# Nanobody substitutions against a NIPSNAP domain-containing protein

The target is a NIPSNAP domain-containing protein from Bacillales: MIYRRKTYRILPEKYEEFNRFFHQYLLPNQRKHGAKLVGRWVTENRDEIVAIWEYQDMRHYEEIEEKIRRDDLHSQAQQRRQELGELVIESRQDFMTATGTYHGARRGKP

The starting nanobody, numbered sequentially along its chain: AVQLQASGGGFVQPGGSLRLSCAASGFTVILNMMGWFRQAPGKEREFVSAIYLEFGSTYYADSVKGRFTISRDNSKNTVYLQMNSLRAEDTATYYCAAARITRFGNLTRMDYWGQGTQVTVSS

The predicted pose of the binder on its target:
């Protein structure tokens, strides 16, 4: 398993608009083509968003991304982004591997 | 590492067209932005155009808006710059560049640079 961390720095007043854009255009395309969202969070001041996606390996990530780019939802997202102008200040991504297993012992009675 | 290979430069008459290509190789999955810069002799390097690889958003310097179009090959790590209505002031060495971190308020911050390709527009 590998993990893609996507980090956005945003203006707090753009959070609601960016979050709607994500849910309307980005997430449906990702899920349609098999991307697994581990979680997506915003900081207390709403100036930073972090999303973590899970893939089997780099080849699986590349195959999903190719399908996403060919989807009509991708073209619609591109057009919508141009209409909305800049929603984010800064963006980056990182690929990471797990440092261990952390959750398996907490099911049921604590 | 990431390597960038630019091509497609040449000589053209004013009003003509050229298409530049930039192929990325190596660990390209870390790239977030690709774009084009140019430098004329005795001048500072200037931003021309960029494409944000995740969303496909495109950006242009004011001097090239409406004449240049940046695009991406959906099946390859290749970006293109279609240059139409070329003018003498477009004469420069054109550089392909790429970044891990996209700063939308400052698109001049790039991490990887290709070799230049010469564009000459004879008046």
């Amino acid at each position: 398993m590998i993990y893609r961390r996507k980090t956005y720095r945003i203006l707090p007043e753009k959070y609601e608009e960016f979050n709607r854009f994500f849910h309307q255009y980005l997430l449906p395309n990702q899920r349609k083509h098999g991307a697994k969202l581990v979680g997506r969070w915003v900081t207390e001041n709403r100036d930073e968003i972090v999303a973590i996606w899970e893939y089997q390996d780099m080849r699986h990530y590349e195959e999903i991304e190719e399908k996403i780019r060919r989807d009509d939802l991708h073209s619609q997202a591109q057009q919508r982004r141009q209409e909305l102008g800049e929603l984010v200040i800064e963006s980056r991504q990182d690929f990471m591997t797990a440092t261990g297993t952390y959750h398996g012992a907490r099911r049921g009675k604590p | 590492a990431v390597q960038l290979q630019a091509s497609g430069g040449g000589f053209v008459q004013p009003g003509g067209s050229l298409r530049l290509s930039c192929a990325a190789s190596g660990f390209t999955v870390i790239l977030n932005m690709m774009g084009w810069f140019r430098q004329a002799p005795g001048k500072e390097r200037e931003f021309v155009s960029a494409i944000y690889l995740e969303f496909g958003s495109t950006y242009y310097a004011d001097s090239v808006k409406g004449r240049f179009t940046i695009s991406r090959d959906n099946s390859k790590n290749t970006v293109y710059l279609q240059m139409n209505s070329l003018r003498a002031e477009d004469t420069a060495t054109y550089y392909c560049a790429a970044a891990r971190i996209t700063r939308f308020g400052n698109l001049t911050r790039m991490d990887y640079w290709g070799q230049g390709t010469q564009v000459t527009v004879s008046s």

All structures and binding changes described here are a computational model's predictions, not experimental observations.

## Round 1: F104→L

The binder's F104, in CDR3, rests against the target's E86, V88, I89 and E90 and shares a backbone hydrogen bond with I89. What happens with a smaller leucine here?

Predicted binding is about the same. L104 keeps the backbone bond but gives up the packing, and the binder's N32 loses a hydrogen bond to target S91. The ring seems dispensable in this setting. The starting design remains the current lead.

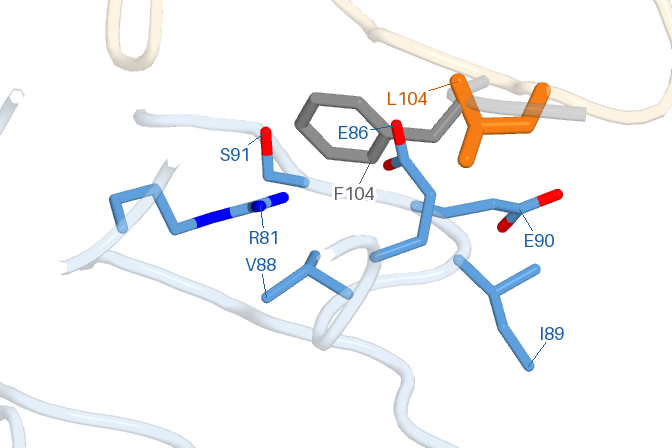
F104→L beside target E86, V88, I89 and E90, with the old side chain gray, the new one orange and target residues blue. Throughout, dashed lines are the polar contacts of just the one model drawn; some don't hold up in repeat predictions, and the text doesn't count them.

## Round 2: T58→N

In the binder's CDR2, T58 only grazes target Q82. Does asparagine make a difference?

The substitution leaves predicted binding essentially unchanged and is not kept. N58 makes no lasting contact with the target, which suggests a peripheral position where either small polar side chain will do.

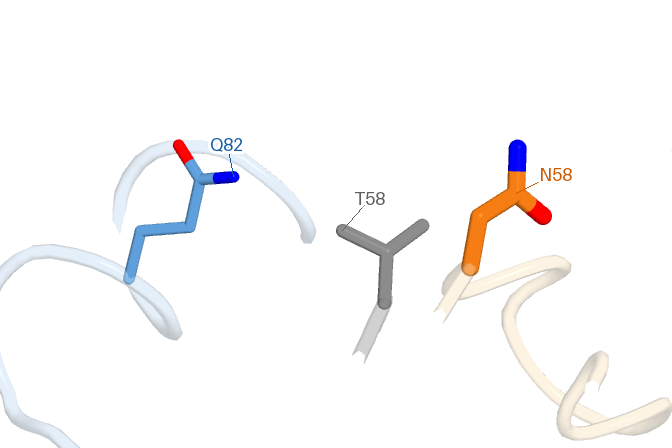
T58→N near target Q82.

## Round 3: E54→V

E54 in CDR2 forms salt bridges with the target's R4 and K6 and a hydrogen bond with its Y8. How does valine fare in its place?

Predicted binding is weaker, so E54 stays. The variant cannot be placed reliably on the target, leaving its contacts unknown. Valine has neither a charge nor a side-chain hydrogen bond acceptor, so it probably leaves this basic, polar patch without a partner.

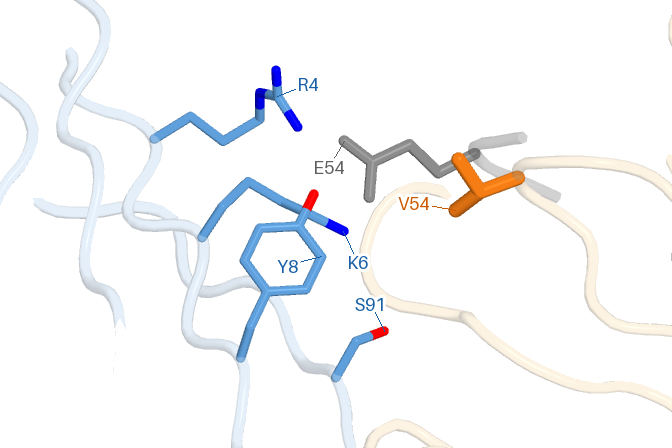
The E54→V site with target R4, K6, Y8 and S91.

## Round 4: T102→F

T102 in CDR3 meets the target through a backbone-to-backbone hydrogen bond with S91. What does a large aromatic side chain do here?

Predicted binding becomes much stronger, and this variant is now the current lead. F102 retains the backbone bond and lays its ring against target E86 and V88. Elsewhere in the binder, E54 gains packing with target Y8 and S57 a hydrogen bond to target E86, while F104 lets go of target V88. The likely benefit is that the ring buries nonpolar surface that threonine could not reach.

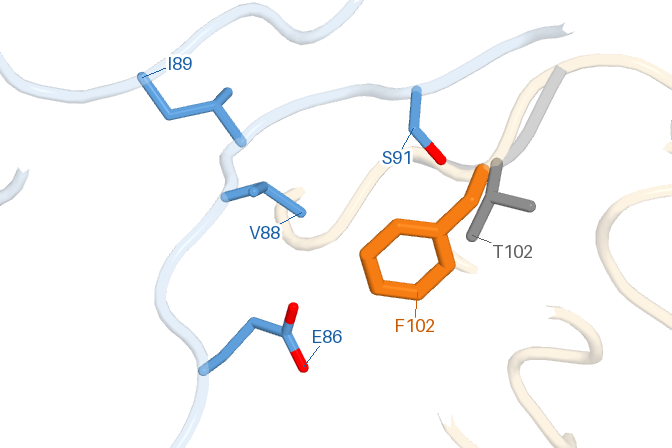
T102→F with target E86, V88, I89 and S91.

## Round 5: N32→E + G56→D

N32 in CDR1 hydrogen-bonds to the side chain and backbone of target S91, while G56 in CDR2 just brushes target Q78. What follows from making both acidic?

The pair gives stronger predicted binding, and both substitutions enter the current lead. E32 forms a salt bridge with target K6, hydrogen-bonds to S91 and packs against S91 and R92. D56 only skims target H74 and Q78. Nearby, the binder's Y52 gains packing with target R81 and S91, and its F55 trades contact with target Y8 and F18 for a backbone hydrogen bond to Q78. The new salt bridge is a plausible cause, but neither substitution is tested alone.

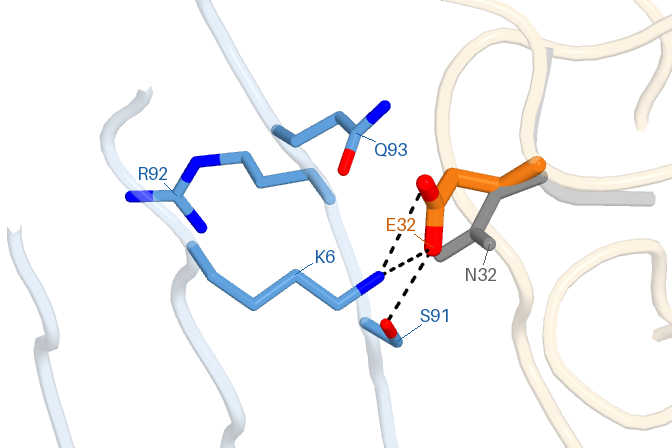
N32→E with target K6, S91, R92 and Q93.

## Round 6: E54→Q + F102→H

The binder's E54 pairs with the charge of target K6 and both hydrogen-bonds to and leans on Y8. Its F102 covers target E86, V88 and S91. Can side chains of similar shape stand in for them?

Predicted binding is much weaker, and the pair is dropped. Q54 hydrogen-bonds to K6 and Y8 but makes no salt bridge, and H102 keeps only the backbone bond to S91. Charge at 54 and a hydrophobic ring at 102 may both matter, though their shares of the loss cannot be separated.

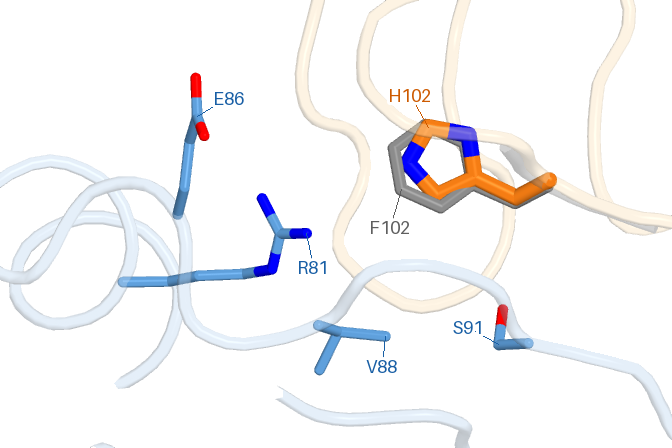
F102→H with target R81, E86, V88 and S91.

## Round 7: V29→W

V29 in CDR1 nestles against the target's M58, Y61 and F95, with a backbone hydrogen bond to Q93. How does this hydrophobic patch respond to tryptophan?

There is little change in predicted binding, and valine stays. W29 holds on to M58, F95 and the Q93 bond but loses Y61. The patch appears to accommodate extra bulk without rewarding it.

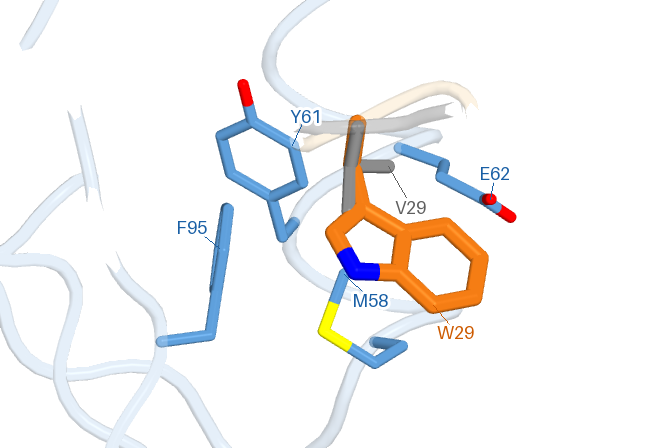
V29→W with target M58, Y61, E62 and F95.

## Round 8: F104→L

In the current lead, F104 packs against target E86 and keeps its backbone bond with target I89. What does leucine do in this background?

This time predicted binding is stronger, and L104 is carried forward. It packs against both E86 and I89 with the backbone bond intact. The binder's Y52 shifts from target R81 to E86 and V88, and its S57 regains a hydrogen bond to E86.

The same substitution was neutral in round 1. Perhaps, with F102 now covering target V88, a smaller residue at 104 lets the loops settle more closely, although E32 and D56 have also arrived since then.

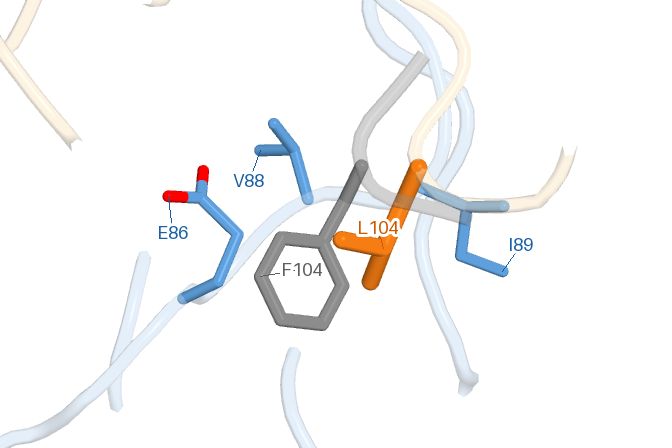
F104→L with target E86, V88 and I89.

## Round 9: D56→E

The binder's D56 now hydrogen-bonds to Q78 on a target helix. Does a longer acid change matters?

Predicted binding holds roughly level, so D56 remains. E56 keeps the Q78 bond and adds a backbone hydrogen bond to target Q82. That gain may be offset elsewhere, as the binder's Y52 and S57 lose contacts with target E86 and its F55 leaves target L26.

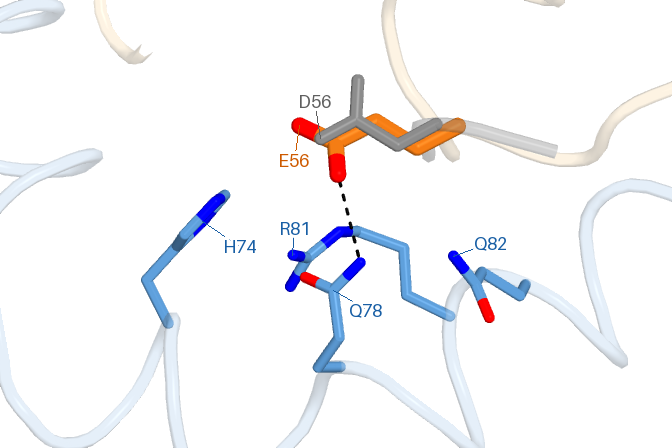
D56→E with target H74, Q78, R81 and Q82.

## Round 10: Y59→R

Y59 in CDR2 makes a hydrogen bond to E86, in a target loop. What comes of offering that glutamate an arginine?

The result is weaker predicted binding, and Y59 is retained. R59 hardly contacts E86 and forms no salt bridge. The binder's F27 gains packing with target F95, but its Y52 comes off target E86 and V88, and its S57 loses the E86 bond. An opposite charge seems to be of little use without the geometry to make the pair.

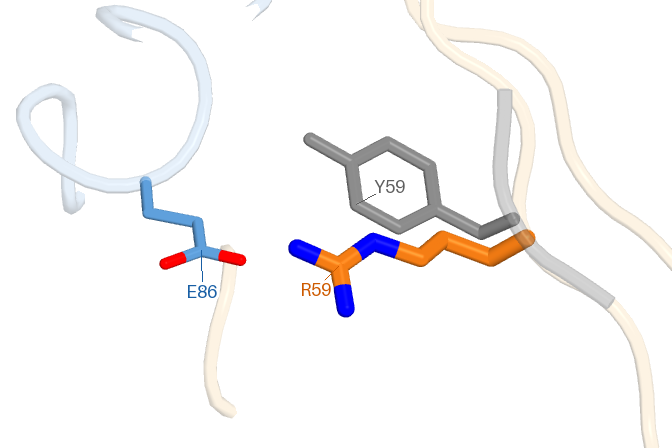
Y59→R beside target E86.

## Round 11: Y59→F + F102→D

The binder's Y59 hydrogen-bonds to target E86, while its F102 lies across target E86, V88 and S91. What if the first loses its hydroxyl and the second becomes aspartate?

Predicted binding is far weaker, and the current lead stands. No dependable bound arrangement emerges, so any explanation rests on chemistry. F59 cannot make tyrosine's hydrogen bond, and D102 would replace a nonpolar ring with a negative charge near E86. Either or both could be responsible.

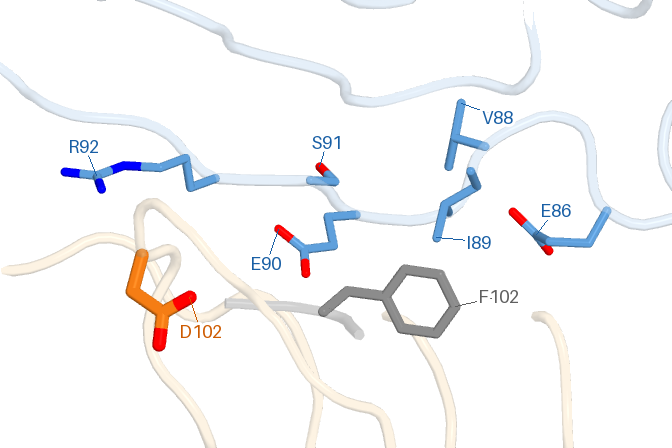
F102→D, with the variant laid onto the earlier design's pose, near target E86, V88, E90 and S91.

## Round 12: S57→Q

S57 in CDR2 hydrogen-bonds to the target's R81 and E86. How does the longer glutamine compare?

The two are about equal in predicted binding, and serine stays. Q57 bonds to R81 and packs along it but no longer bonds to E86, which also loses its packing with the binder's Y52 and F102. Closer contact with R81, plus new packing of binder F27 against target F95, may balance those losses.

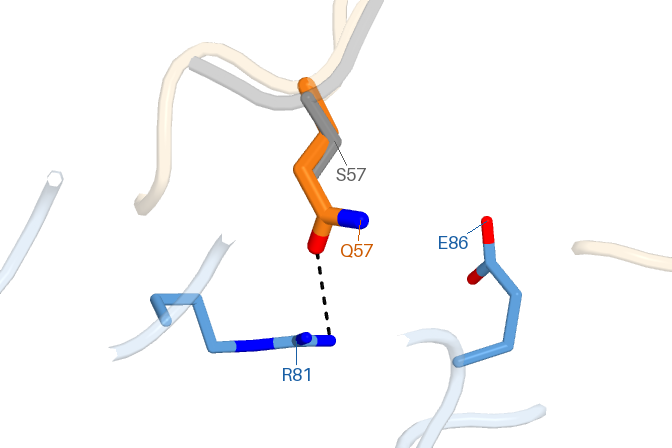
S57→Q with target R81 and E86.

## Round 13: R103→V

R103 in CDR3 lies against target E90. What is the effect of a short, uncharged valine?

Valine makes predicted binding weaker and is set aside. V103 still packs against E90, but the binder's Y52, S57 and F102 all lose contacts with target E86. Arginine may offer useful attraction to E90 even though the current lead shows no salt bridge there, or branched valine may subtly reshape the loop.

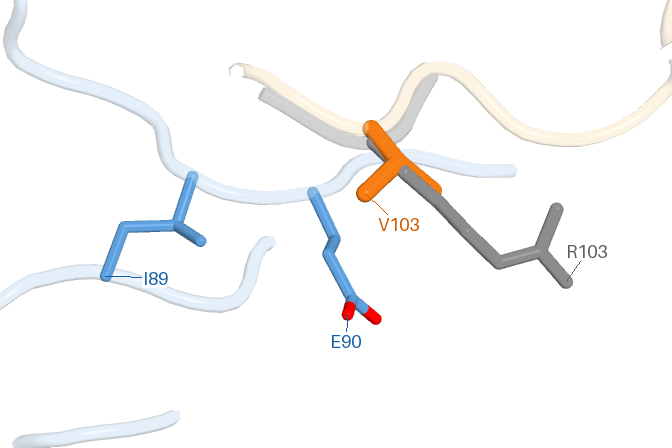
R103→V with target I89 and E90.

## Round 14: V29→Y

The binder's V29 still sits against target M58, Y61 and F95, its backbone bonded to Q93. What does a ring with a polar tip bring?

Predicted binding is much as before, and V29 is kept. Y29 preserves those contacts and adds packing and a hydrogen bond with target E62. Meanwhile the binder's Y52 and S57 lose contacts with target E86, and its F102 stops packing against target S91, which may cancel the local gain.

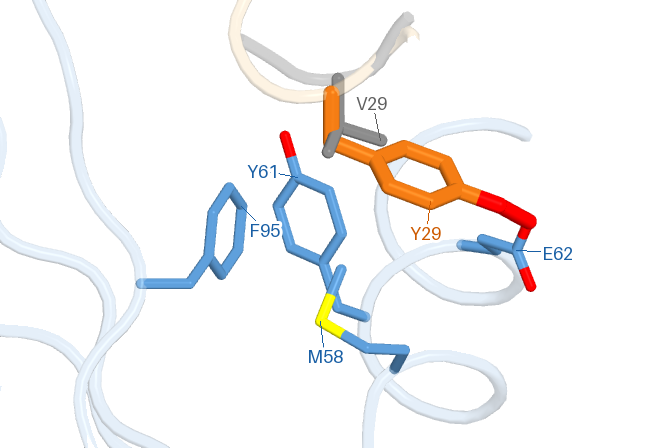
V29→Y with target M58, Y61, E62 and F95.

## Round 15: Y52→N + S57→T

Y52 in CDR2 packs against target E86, V88 and S91 and hydrogen-bonds to S91. The binder's S57 bonds to target R81 and E86. How does the design fare with asparagine and threonine instead?

Predicted binding is about unchanged, and neither substitution is adopted. N52 only grazes S91, as T57 does R81. The binder's F102 also loses its packing, while its Y59 gains packing against E86. The contacts do not explain why so much loss costs so little.

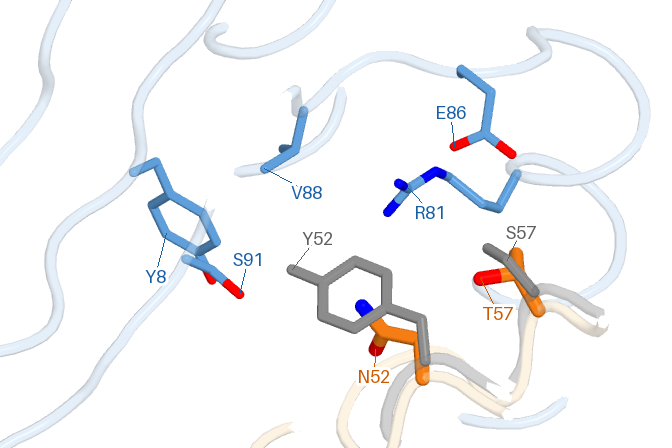
Y52→N + S57→T with target R81, E86, V88 and S91.

## Round 16: Y59→R + R103→E

The binder's Y59 bonds to target E86, and its R103 rests on target E90. What happens when 59 gains a positive charge and the charge at 103 is reversed?

Together they yield weaker predicted binding, leaving the current lead in place. R59 scarcely meets E86, and E103 still packs against E90 but brings like charges together. The binder's F55 also moves from target F21 and L26 to Y8 and L84. Repulsion may contribute, but Y59→R was already unfavorable alone, so the cost of E103 is uncertain.

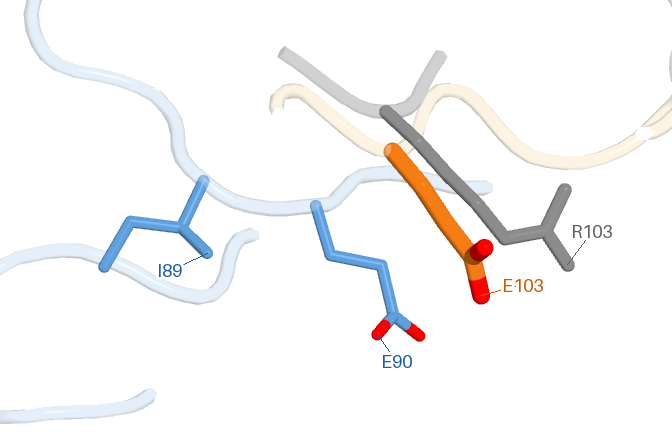
R103→E with target I89 and E90.

## Round 17: Y52→L

The binder's Y52 spans target E86, V88 and S91, with a hydrogen bond to S91. How does leucine do in this spot?

Predicted binding is weaker, so tyrosine stays. L52 makes only glancing contact with target R81 and S91. The binder's S57 loses its E86 bond, and its F102 loses packing with E86 and S91. Lost packing cannot be the whole story, since asparagine was tolerated alongside T57. Position 52 may prefer a polar group, though that accompanying substitution clouds the comparison.

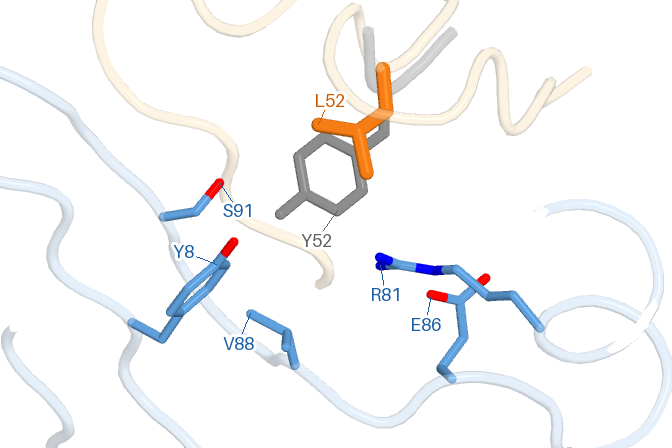
Y52→L with target R81, E86, V88 and S91.

## Round 18: I30→G + M110→F

I30 in CDR1 lightly brushes target Q93, and M110 in CDR3 has no persistent target contact. What results from removing one side chain and enlarging the other?

Predicted binding turns out much weaker, and both are discarded. G30 just skims target Q93 and F95, and F110 still makes no stable contact. The binder's Y52 loses packing with target E86 and V88, and its S57 loses the E86 bond. Direct contacts at the substituted positions do not account for the drop. Glycine might loosen CDR1, or phenylalanine might disturb the support under CDR3.

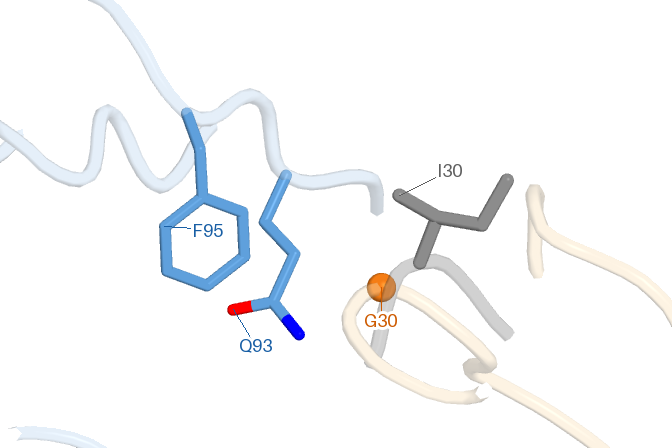
I30→G with target Q93 and F95.

## What the predictions favor

The best design overall is the current lead from round 8, carrying N32→E + G56→D + T102→F + F104→L. Its predicted binding is much stronger than the starting design's, and its interface is modelled with confidence.

Its sequence: AVQLQASGGGFVQPGGSLRLSCAASGFTVILEMMGWFRQAPGKEREFVSAIYLEFDSTYYADSVKGRFTISRDNSKNTVYLQMNSLRAEDTATYYCAAARIFRLGNLTRMDYWGQGTQVTVSS

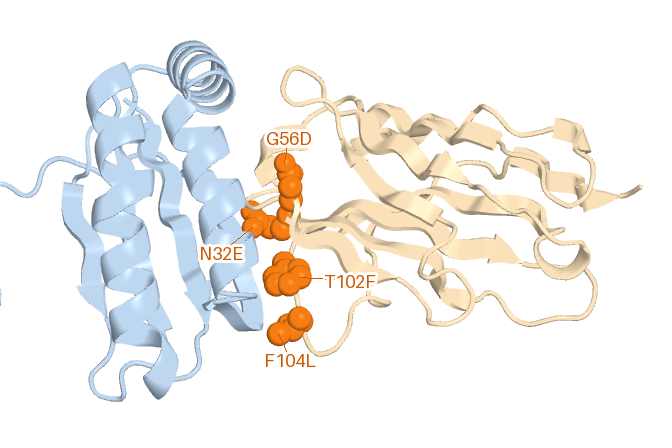
The final complex, with the target pale blue, the binder pale orange and side chains that differ from the start as orange spheres.

The predictions favor a CDR3 that pairs its backbone with the target strand at I89 and S91 and covers it with hydrophobic side chains. Phenylalanine at binder position 102 gives the clearest single gain, leucine at 104 helps in the later background, and arginine at 103 does better than valine beside target E90.

Target K6 is best met by the binder's E54, probably helped by its E32. Around target E86, the predictions prefer tyrosine to arginine at binder position 59 and to leucine at 52. The binder's F55 supplies a ring against target F21, L26 and R81. At binder position 29 valine suffices for the target's M58, Y61 and F95 patch, and the polar swaps tried at 56 to 58 make little difference.

The predictions argue against removing the acid at binder position 54. They also disfavor the paired substitutions that put a polar or acidic residue at 102 or change I30 and M110 together, even though those last two hardly meet the target.